A tyrosine sits on a loop of our target, and both main helices of a 77-residue minibinder reach in to touch it. The target is a bacterial phospholipid/glycerol acyltransferase domain-containing protein. Every structure and binding outcome here is a computed prediction rather than a measurement.

Here is the target: MKWNHKTYPLTIAEKDVYKTSRKPGIISQFFPNLSFYINLLWVVLYSNLKTKFKLYNRYNWTASSIALFKALERVGVKFEITGMDNFSKLDGSVVFVGNHMSTLETVIMPTIIQPVKSVVYVIKKQLADYPLFGPVGKARHPIMVGRENPREDLKLVIEDGSSRLQEGRSIIIFPQKTRSEVLEVSTFNSLGIKLAKKNNAYVVPVAIMSNAWTIGKKIKELGKLDTTKIVRFAFGKPMKVENSGTEEHQKVINFIKEKFTEWNCSDLIKE

And here is the starting binder: DDDDDFDLDDEESKPRFRRQLRNLARAVERFARSLGGSPEERRRALRELLRAAIKVLRQIMRVLDNMGELDGLGRLQ

This is the structural model for those sequences.
């Protein structure tokens, strides 16, 4: 099966810039949280049903991501995505290195990238047998790492990541322990830089502003969607890692800080 | 507050989620049966359906929030 933009319901990376022009649904505007979470529950359950009949694959993973992207736009969330020519017109495997602010990018980046460039995540291997998520996770052929042995996990990421890059696939790396609304650049690790260096792969920096999906006040996991905030992704110029990779690591950090400043979000930067 | 430290390695989370999924399925079935019943029966069945759906949604979000968190790798600088 061939993966290209003609086989997907949406391919936004056909152009360098995407800005939401779709009007939100009238009823969805009054009940955005309810509308969105009902759709999310449906997408997850439907995806799992398709795995039961062996119909779920990387195409359907991306279609599920697209369904969630459209659900967000339907309730009034607006996107501004820039710099997509930096990976869509690039020949070769990419290690995308970007900040991690919320679950939003986790569910949406397949919509942006997979239709034009095959991509995988690094995920916990415990997901492989988790109810509802296990079959969906395996069908994506992600890099699966263990639990609490950091040296073994590093080895697995480097080995399996190298294998995926050699297959012509790209990899998304968030160089943070966990997602954070604050950009704390001193805590960024260099895993993605090291992986790209080892494989002579490109590094593409990604700046992400996704705080439209908030943490819930009453139910932490079910935060409201703040439709007054624009969701932003910016893809930086591809680079090859030279020497130690220290310069490229700093260039990724600088790119993300520049975008936060351009977005008038420099108050979220913590050195 | 009690659920702030969700961990995919928690052996109790999988059987708990399976029970939540079964409870949701039963709540859907009971609600469907209540459509031919009294308004009180429908309201009661709807409340239980919503409670079951919320529990499943909370767990879905916990998994999505934590599936890529690799604490040991975060210290590889």
């Amino acid at each position: 099966m061939k993966w290209n933009h003609k086989t997907y319901p949406l391919t936004i990376a056909e152009k360098d810039v995407y800005k939401t022009s779709r009007k939100p649904g009238i009823i969805s505007q009054f009940f955005p949280n309810l509308s969105f979470y009902i759709n999310l529950l449906w997408v997850v359950l439907y995806s799992n049903l398709k795995t039961k009949f062996k119909l779920y694959n990387r195409y359907n993973w991306t279609a599920s991501s697209i369904a969630l992207f459209k659900a967000l736009e339907r309730v009034g969330v607006k996107f501004e995505i820039t710099g997509m020519d930096n990976f869509s017109k690039l020949d070769g495997s990419v290690v995308f290195v970007g900040n991690h602010m919320s679950t939003l990018e986790t569910v949406i980046m397949p919509t942006i990238i997979q239709p034009v460039k095959s991509v995988v995540y690094v995920i916990k291997k415990q997901l492989a047998d988790y109810p509802l998520f296990g079959p969906v996770g395996k069908a994506r052929h992600p890099i699966m790492v263990g639990r609490e042995n950091p040296r073994e996990d590093l080895k697995l990421v480097i080995e399996d990541g190298s294998s995926r890059l050699q297959e012509g696939r790209s990899i998304i790396i968030f160089p943070q322990k966990t997602r954070s609304e604050v950009l704390e650049v001193s805590t960024f690790n260099s895993l993605g830089i090291k992986l790209a260096k080892k494989n002579n792969a490109y590094v593409v920096p990604v700046a992400i502003m996704s705080n439209a999906w908030t943490i819930g006040k009453k139910i932490k996991e079910l935060g409201k969607l703040d439709t007054t905030k624009i969701v932003r992704f910016a893809f930086g110029k591809p680079m090859k890692v030279e020497n130690s990779g220290t310069e490229e690591h700093q260039k990724v950090i600088n790119f993300i800080k520049e975008k936060f400043t351009e977005w008038n979000c420099s108050d979220l930067i913590k050195e | 507050d009690d659920d702030d430290d969700f961990d995919l390695d928690d052996e109790e989370s999988k059987p708990r989620f399976r029970r939540q999924l079964r409870n949701l399925a039963r709540a859907v079935e009971r609600f469907a049966r209540s459509l031919g019943g009294s308004p009180e029966e429908r309201r009661r069945a709807l409340r239980e359906l919503l409670r079951a759906a919320i529990k499943v949604l909370r767990q879905i979000m916990r998994v999505l929030d934590n599936m890529g968190e690799l604490d040991g790798l975060g210290r590889l600088q």

That tyrosine is the target's Y130. The binder's first helix lies against its loop, while the second runs past target F133 toward R179. Swaps are always in the binder, and residues numbered 100 or above are always the target's. Each variant is made from the incumbent, the best design so far.

We begin with R58K and D65E in the second helix. R58 forms a salt bridge with target E221, while D65 pairs with R179 and hydrogen-bonds to T103. These swaps are predicted to leave binding about unchanged, so neither is kept. K58 still lies against I219 and L222, and E65 still pairs with R179, suggesting that the lost links to E221 and T103 matter little.

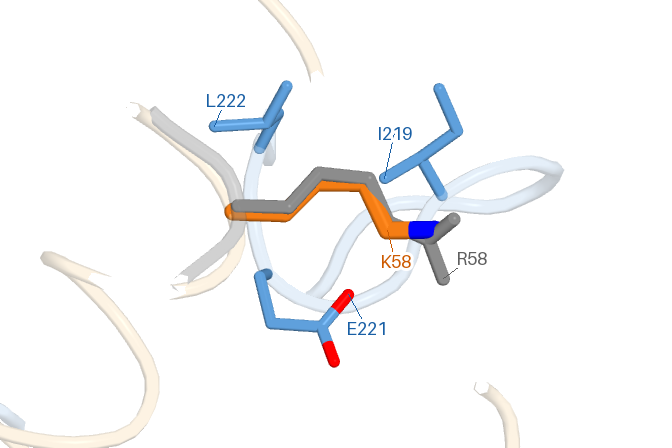
R58K near target I219, E221 and L222, with the old side chain gray, the new one orange and the target's residues blue. Only one of the repeated predictions is pictured each time, with dashes for its possible hydrogen bonds; the text counts only contacts that most of the models share.

Next come L57P and E69G. L57 rests against target Y37 and L41, and E69, in a loop, engages T178 and R179. Predicted affinity goes down, and the incumbent stays. Proline gives up that packing and probably strains the helix, while glycine trades the glutamate's contacts for a backbone hydrogen bond to V122. Either could be responsible.

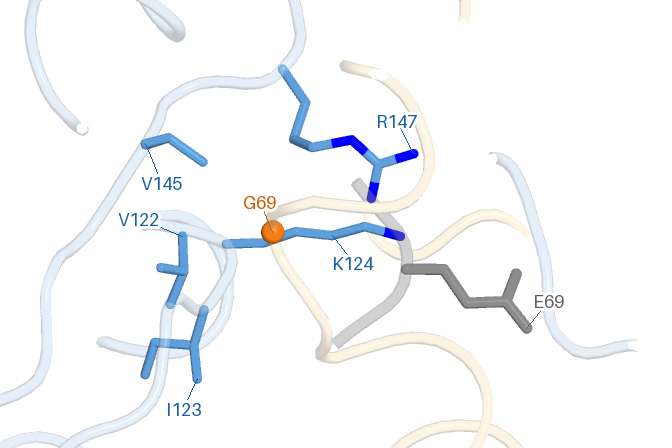
E69G, with the old binder laid onto the new pose, near target V122, I123 and K124.

Now take R18K, D71S and L76F. R18 touches target P131, D71 grazes K177, and L76 meets L154 and S190. The swaps leave an about equally good binder in the prediction, and are set aside. F76 reaches L191 and K194, and S71 meets R147, but lost backbone hydrogen bonds may offset those gains.

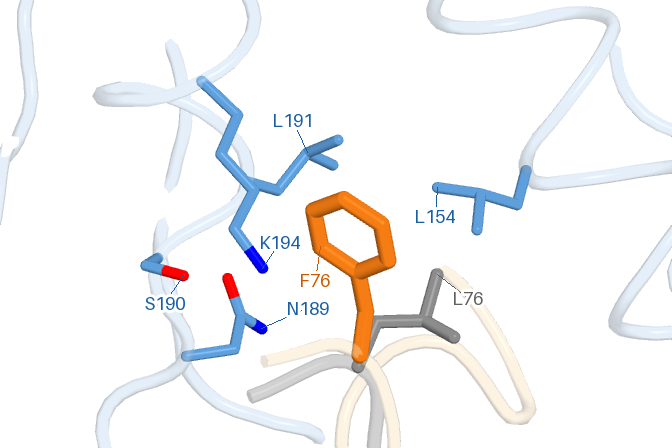
L76F near target L154, S190, L191 and K194.

In D4W, R58K and L73I, we replace residues that pair with target K220, pair with E221, and lean on D153 and L154, respectively. So, this variant versus the incumbent: they are expected to bind about the same, and nothing carries forward. W4 finds no steady partner, while isoleucine appears to do the leucine's job.

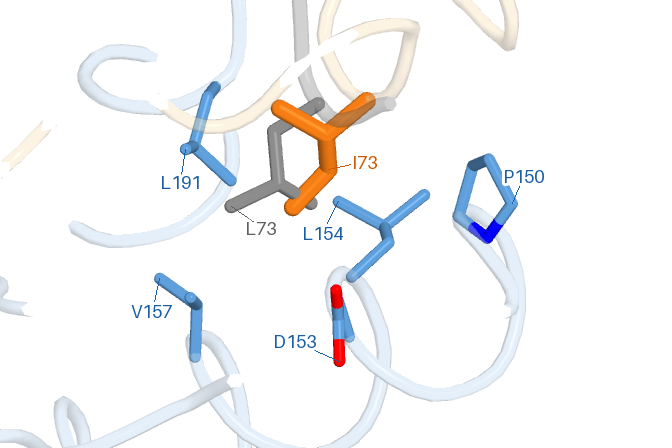
L73I near target D153, L154 and V157.

D71E and G72W alter the third helix, where the old residues only brush target K177 and P150. The pair may leave the binder about equally potent, by prediction, so the incumbent stands. E71 pairs with R147, and W72 covers P150, D153, L154 and V157. But binder L73 loses its hold on that patch, so one contact probably just replaces another.

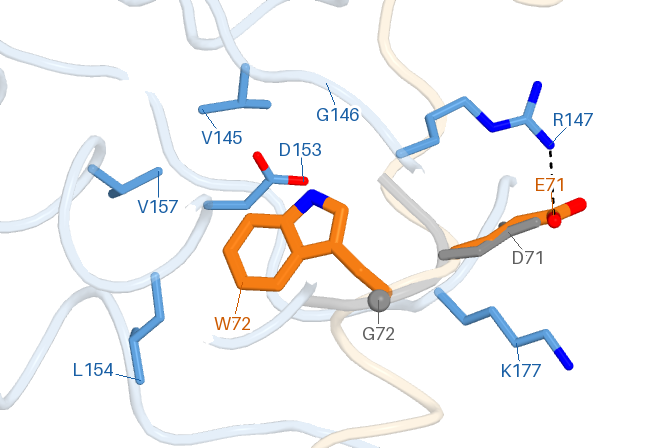
G72W and D71E near target R147, D153, L154 and V157.

Here we examine V56L, R62E and L73P. V56 grazes target L41, R62 pairs with E221, and L73 rests on D153 and L154. Modelled binding is diminished, and the swaps are dropped. L56 gains packing, but the binder shifts and the salt bridge disappears. An acid near E221 and a proline in a helix are both plausible costs.

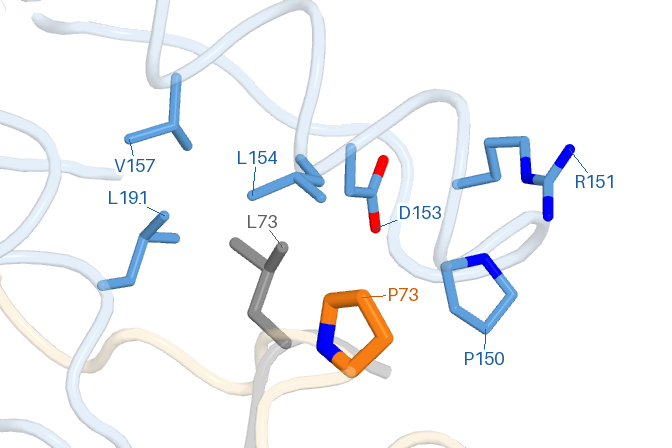
L73P near target P150, D153 and L154.

We turn to D3F, D65N and G68F. D3 hardly reaches target K220 and E221, D65 holds T103 and R179, and G68, ending the second helix, skims V122. This variant is predicted to strengthen binding greatly, and it becomes the incumbent. F68 nestles among T106, Y121, I123 and F174, and F3 lies against I215, K220 and E221. N65 hydrogen-bonds to R179 without needing a charge. Filling a largely hydrophobic pocket that glycine left empty is a likely benefit, though the swaps share the credit.

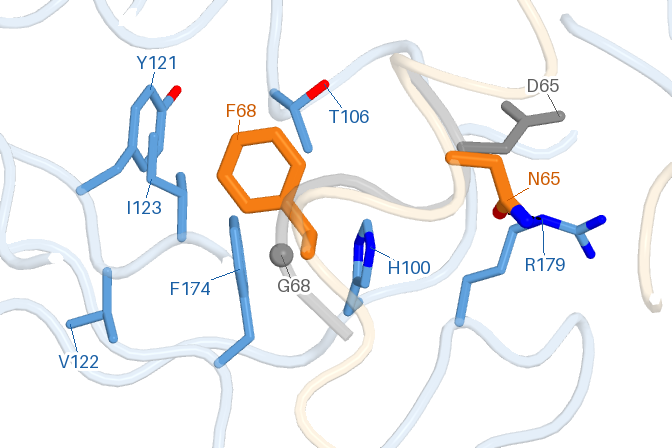
G68F and D65N near target T106, Y121, I123, F174 and R179.

From there we try F3L, L73A and G74D. F3 covers target I215, K220 and E221, L73 meets D153 and L154, and G74 grazes K177. The affinity forecast points down, so we keep the incumbent. All three new residues scarcely reach the target, suggesting that the smaller side chains at 3 and 73 surrender useful packing.

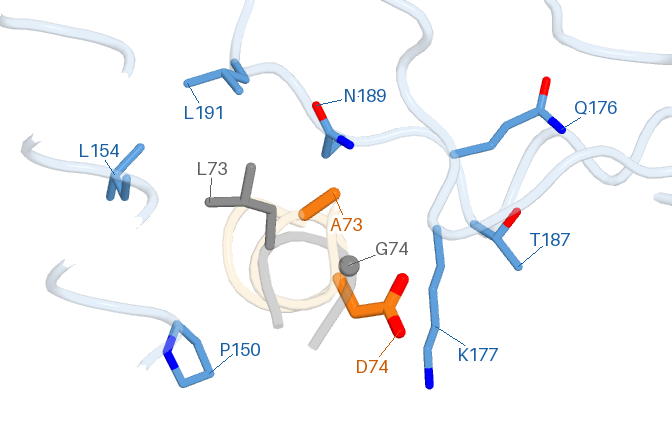
L73A and G74D near target L154, K177 and N189.

What about K14Y and F68E? K14, in the first helix, pairs with target D129, and F68 occupies its pocket. These swaps leave a weaker predicted binder and are discarded. Y14 exchanges its salt bridge for a hydrogen bond to the Q126 backbone. E68 bonds to H100, T106 and R179, yet those polar contacts may not repay burying a charge and losing the ring.

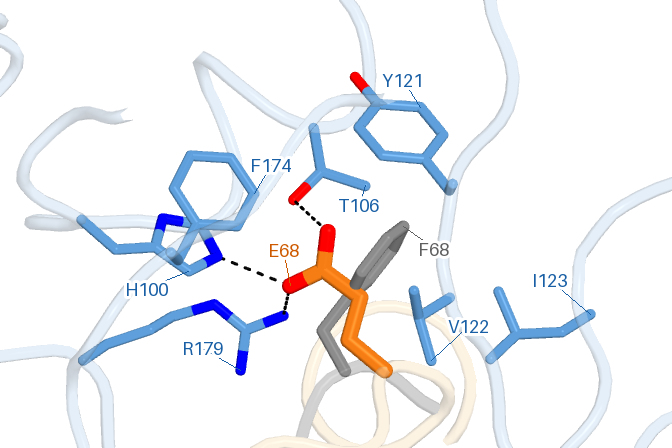
F68E near target H100, T106, F174 and R179.

Next are M61I and Q77R. M61 sits against target W213 and E221, and the terminal Q77 brushes S190 and K194. Set beside the incumbent, the variant is computed to bind about the same, and is not adopted. R77 hydrogen-bonds to the S186 backbone, and I61 keeps the methionine's partners, so either hydrophobic shape seems to serve.

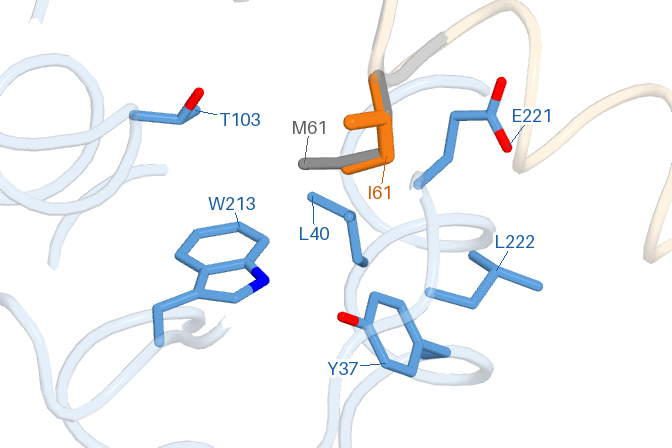
M61I near target Y37, W213 and E221.

Consider F3D, V63I and F68L. F3 lies by target I215 and K220, V63 touches Y130 and F133, and F68 sits between I123 and its aromatic neighbours. The prediction is that these swaps render the binder less potent, and the incumbent remains. I63 keeps the same partners, but D3 has no lasting contact and L68 misses I123. Losing either ring could explain the result.

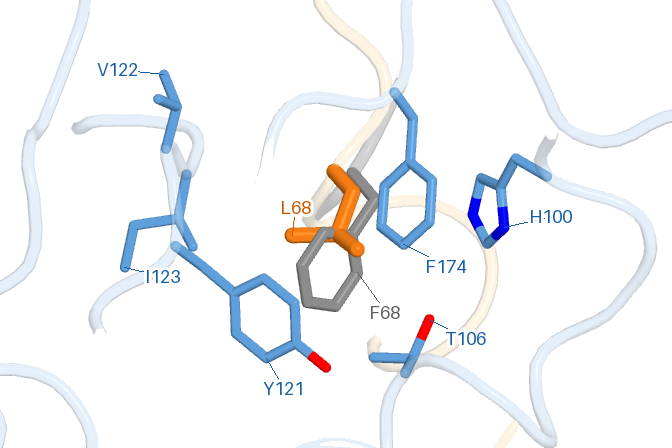
F68L near target T106, Y121, I123 and F174.

Now we examine D9W, R58M and I60V. D9 and R58 pair with target R147 and E221, respectively, and I60 contacts target V44, L132 and F133. Predicted binding is reduced, so none is retained. W9 spreads across K124, Q126 and Y130, but M58 loses E221, V60 falls short of L132, and binder F3 and F6 lose contacts. Those losses apparently outweigh the tryptophan's new surface.

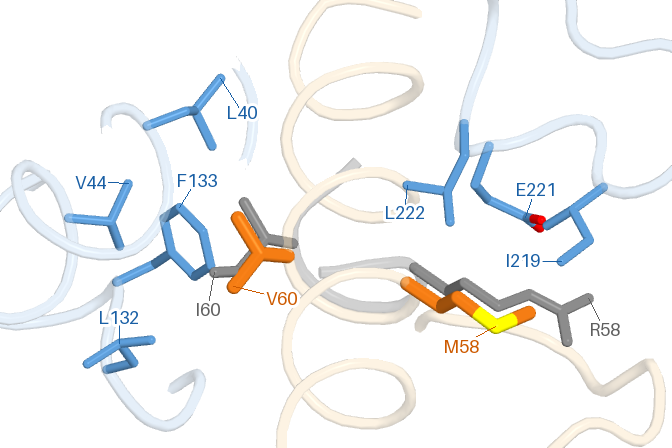
I60V and R58M near target V44, L132, F133 and E221.

Then come L57I and E69N. L57 leans on target Y37 and L41, and E69 hydrogen-bonds to T178. The pair is predicted to strengthen binding, giving us a new incumbent. Both residues keep those partners, so their own contacts don't explain the gain. Nearby, binder V56 and I60 now meet target L41, and binder M61 meets target Y37, which may mean that the helix seats more snugly.

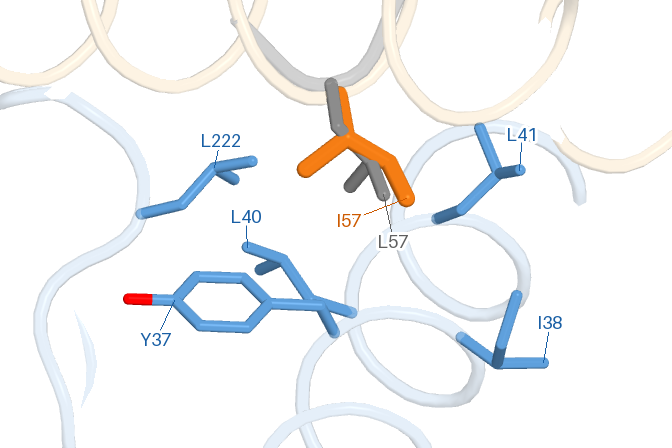
L57I near target Y37, L40 and L41.

On that background we make G72H and L76V. G72 skims target P150 and D153, and L76 touches L154. Expected affinity is essentially flat, and the incumbent holds. H72 reaches R147 and V76 adds P150, but these contacts at the rim seem to offer little.

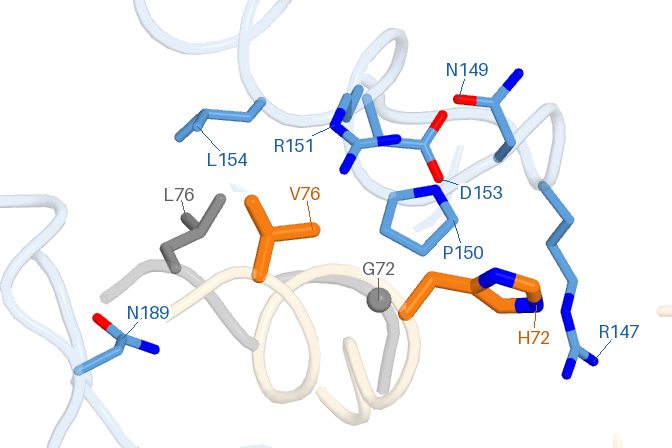
L76V and G72H near target R147, P150 and L154.

D7W and N69D both fall in loops. D7 forms salt bridges with target K124 and R147, while N69 hydrogen-bonds to T178. The swaps leave the modelled binder weaker, and we pass them over. D69 still holds T178, but W7 only grazes Y130. The lost salt bridges are a likely cause, although returning an acid to position 69 may also cost something.

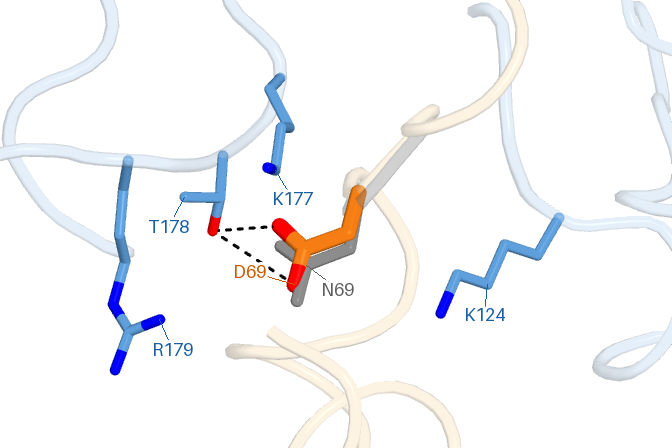
N69D near target K177, T178 and R179.

Now G72H and L76V appear with G74S. The glycines lie lightly against target P150, D153, K177 and N189, and L76 rests on L154. So, variant versus incumbent: predicted binding is about the same, and the incumbent stays. H72 hydrogen-bonds to D153 and the G146 backbone, S74 touches K177, and V76 moves to P150. Losses at binder L70 and L73 may cancel these additions.

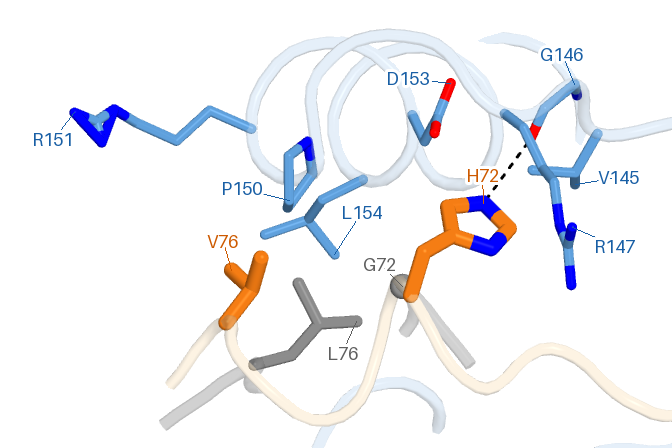
G72H and L76V near target G146, R147, P150 and D153.

The best design overall therefore carries D3F, L57I, D65N, G68F and E69N, and is predicted to bind far better than the start: DDFDDFDLDDEESKPRFRRQLRNLARAVERFARSLGGSPEERRRALRELLRAAIKVIRQIMRVLNNMFNLDGLGRLQ

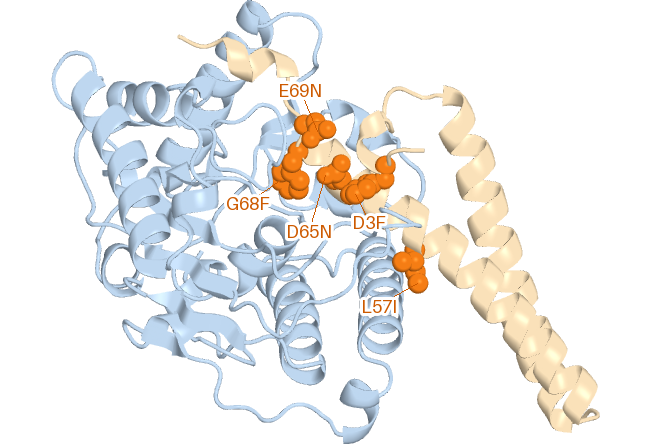
The whole final complex, with the target pale blue, the binder pale orange and the side chains that differ from the start as orange spheres.

What does this target want? The predictions favor phenylalanine at binder position 68, in the pocket by target Y121 and F174, and at position 3, against I215, although neither is tested alone. They favor a hydrophobic helix face at binder 57, 60, 61, 63 and 64, with binder F17 resting on the Y130 loop and leucine or isoleucine at 73 against L154. Neutral asparagines at 65 and 69 suit R179 and T178, while an acid at 7 and bases at 14 and 62 complement the target's charges.

The predictions lean against variants that put proline in a helix, bury an acid at 68, reverse the charge at 62 or trim side chains that already fit. Extra contacts from binder positions 71, 72, 76 and 77 bring no clear predicted gain.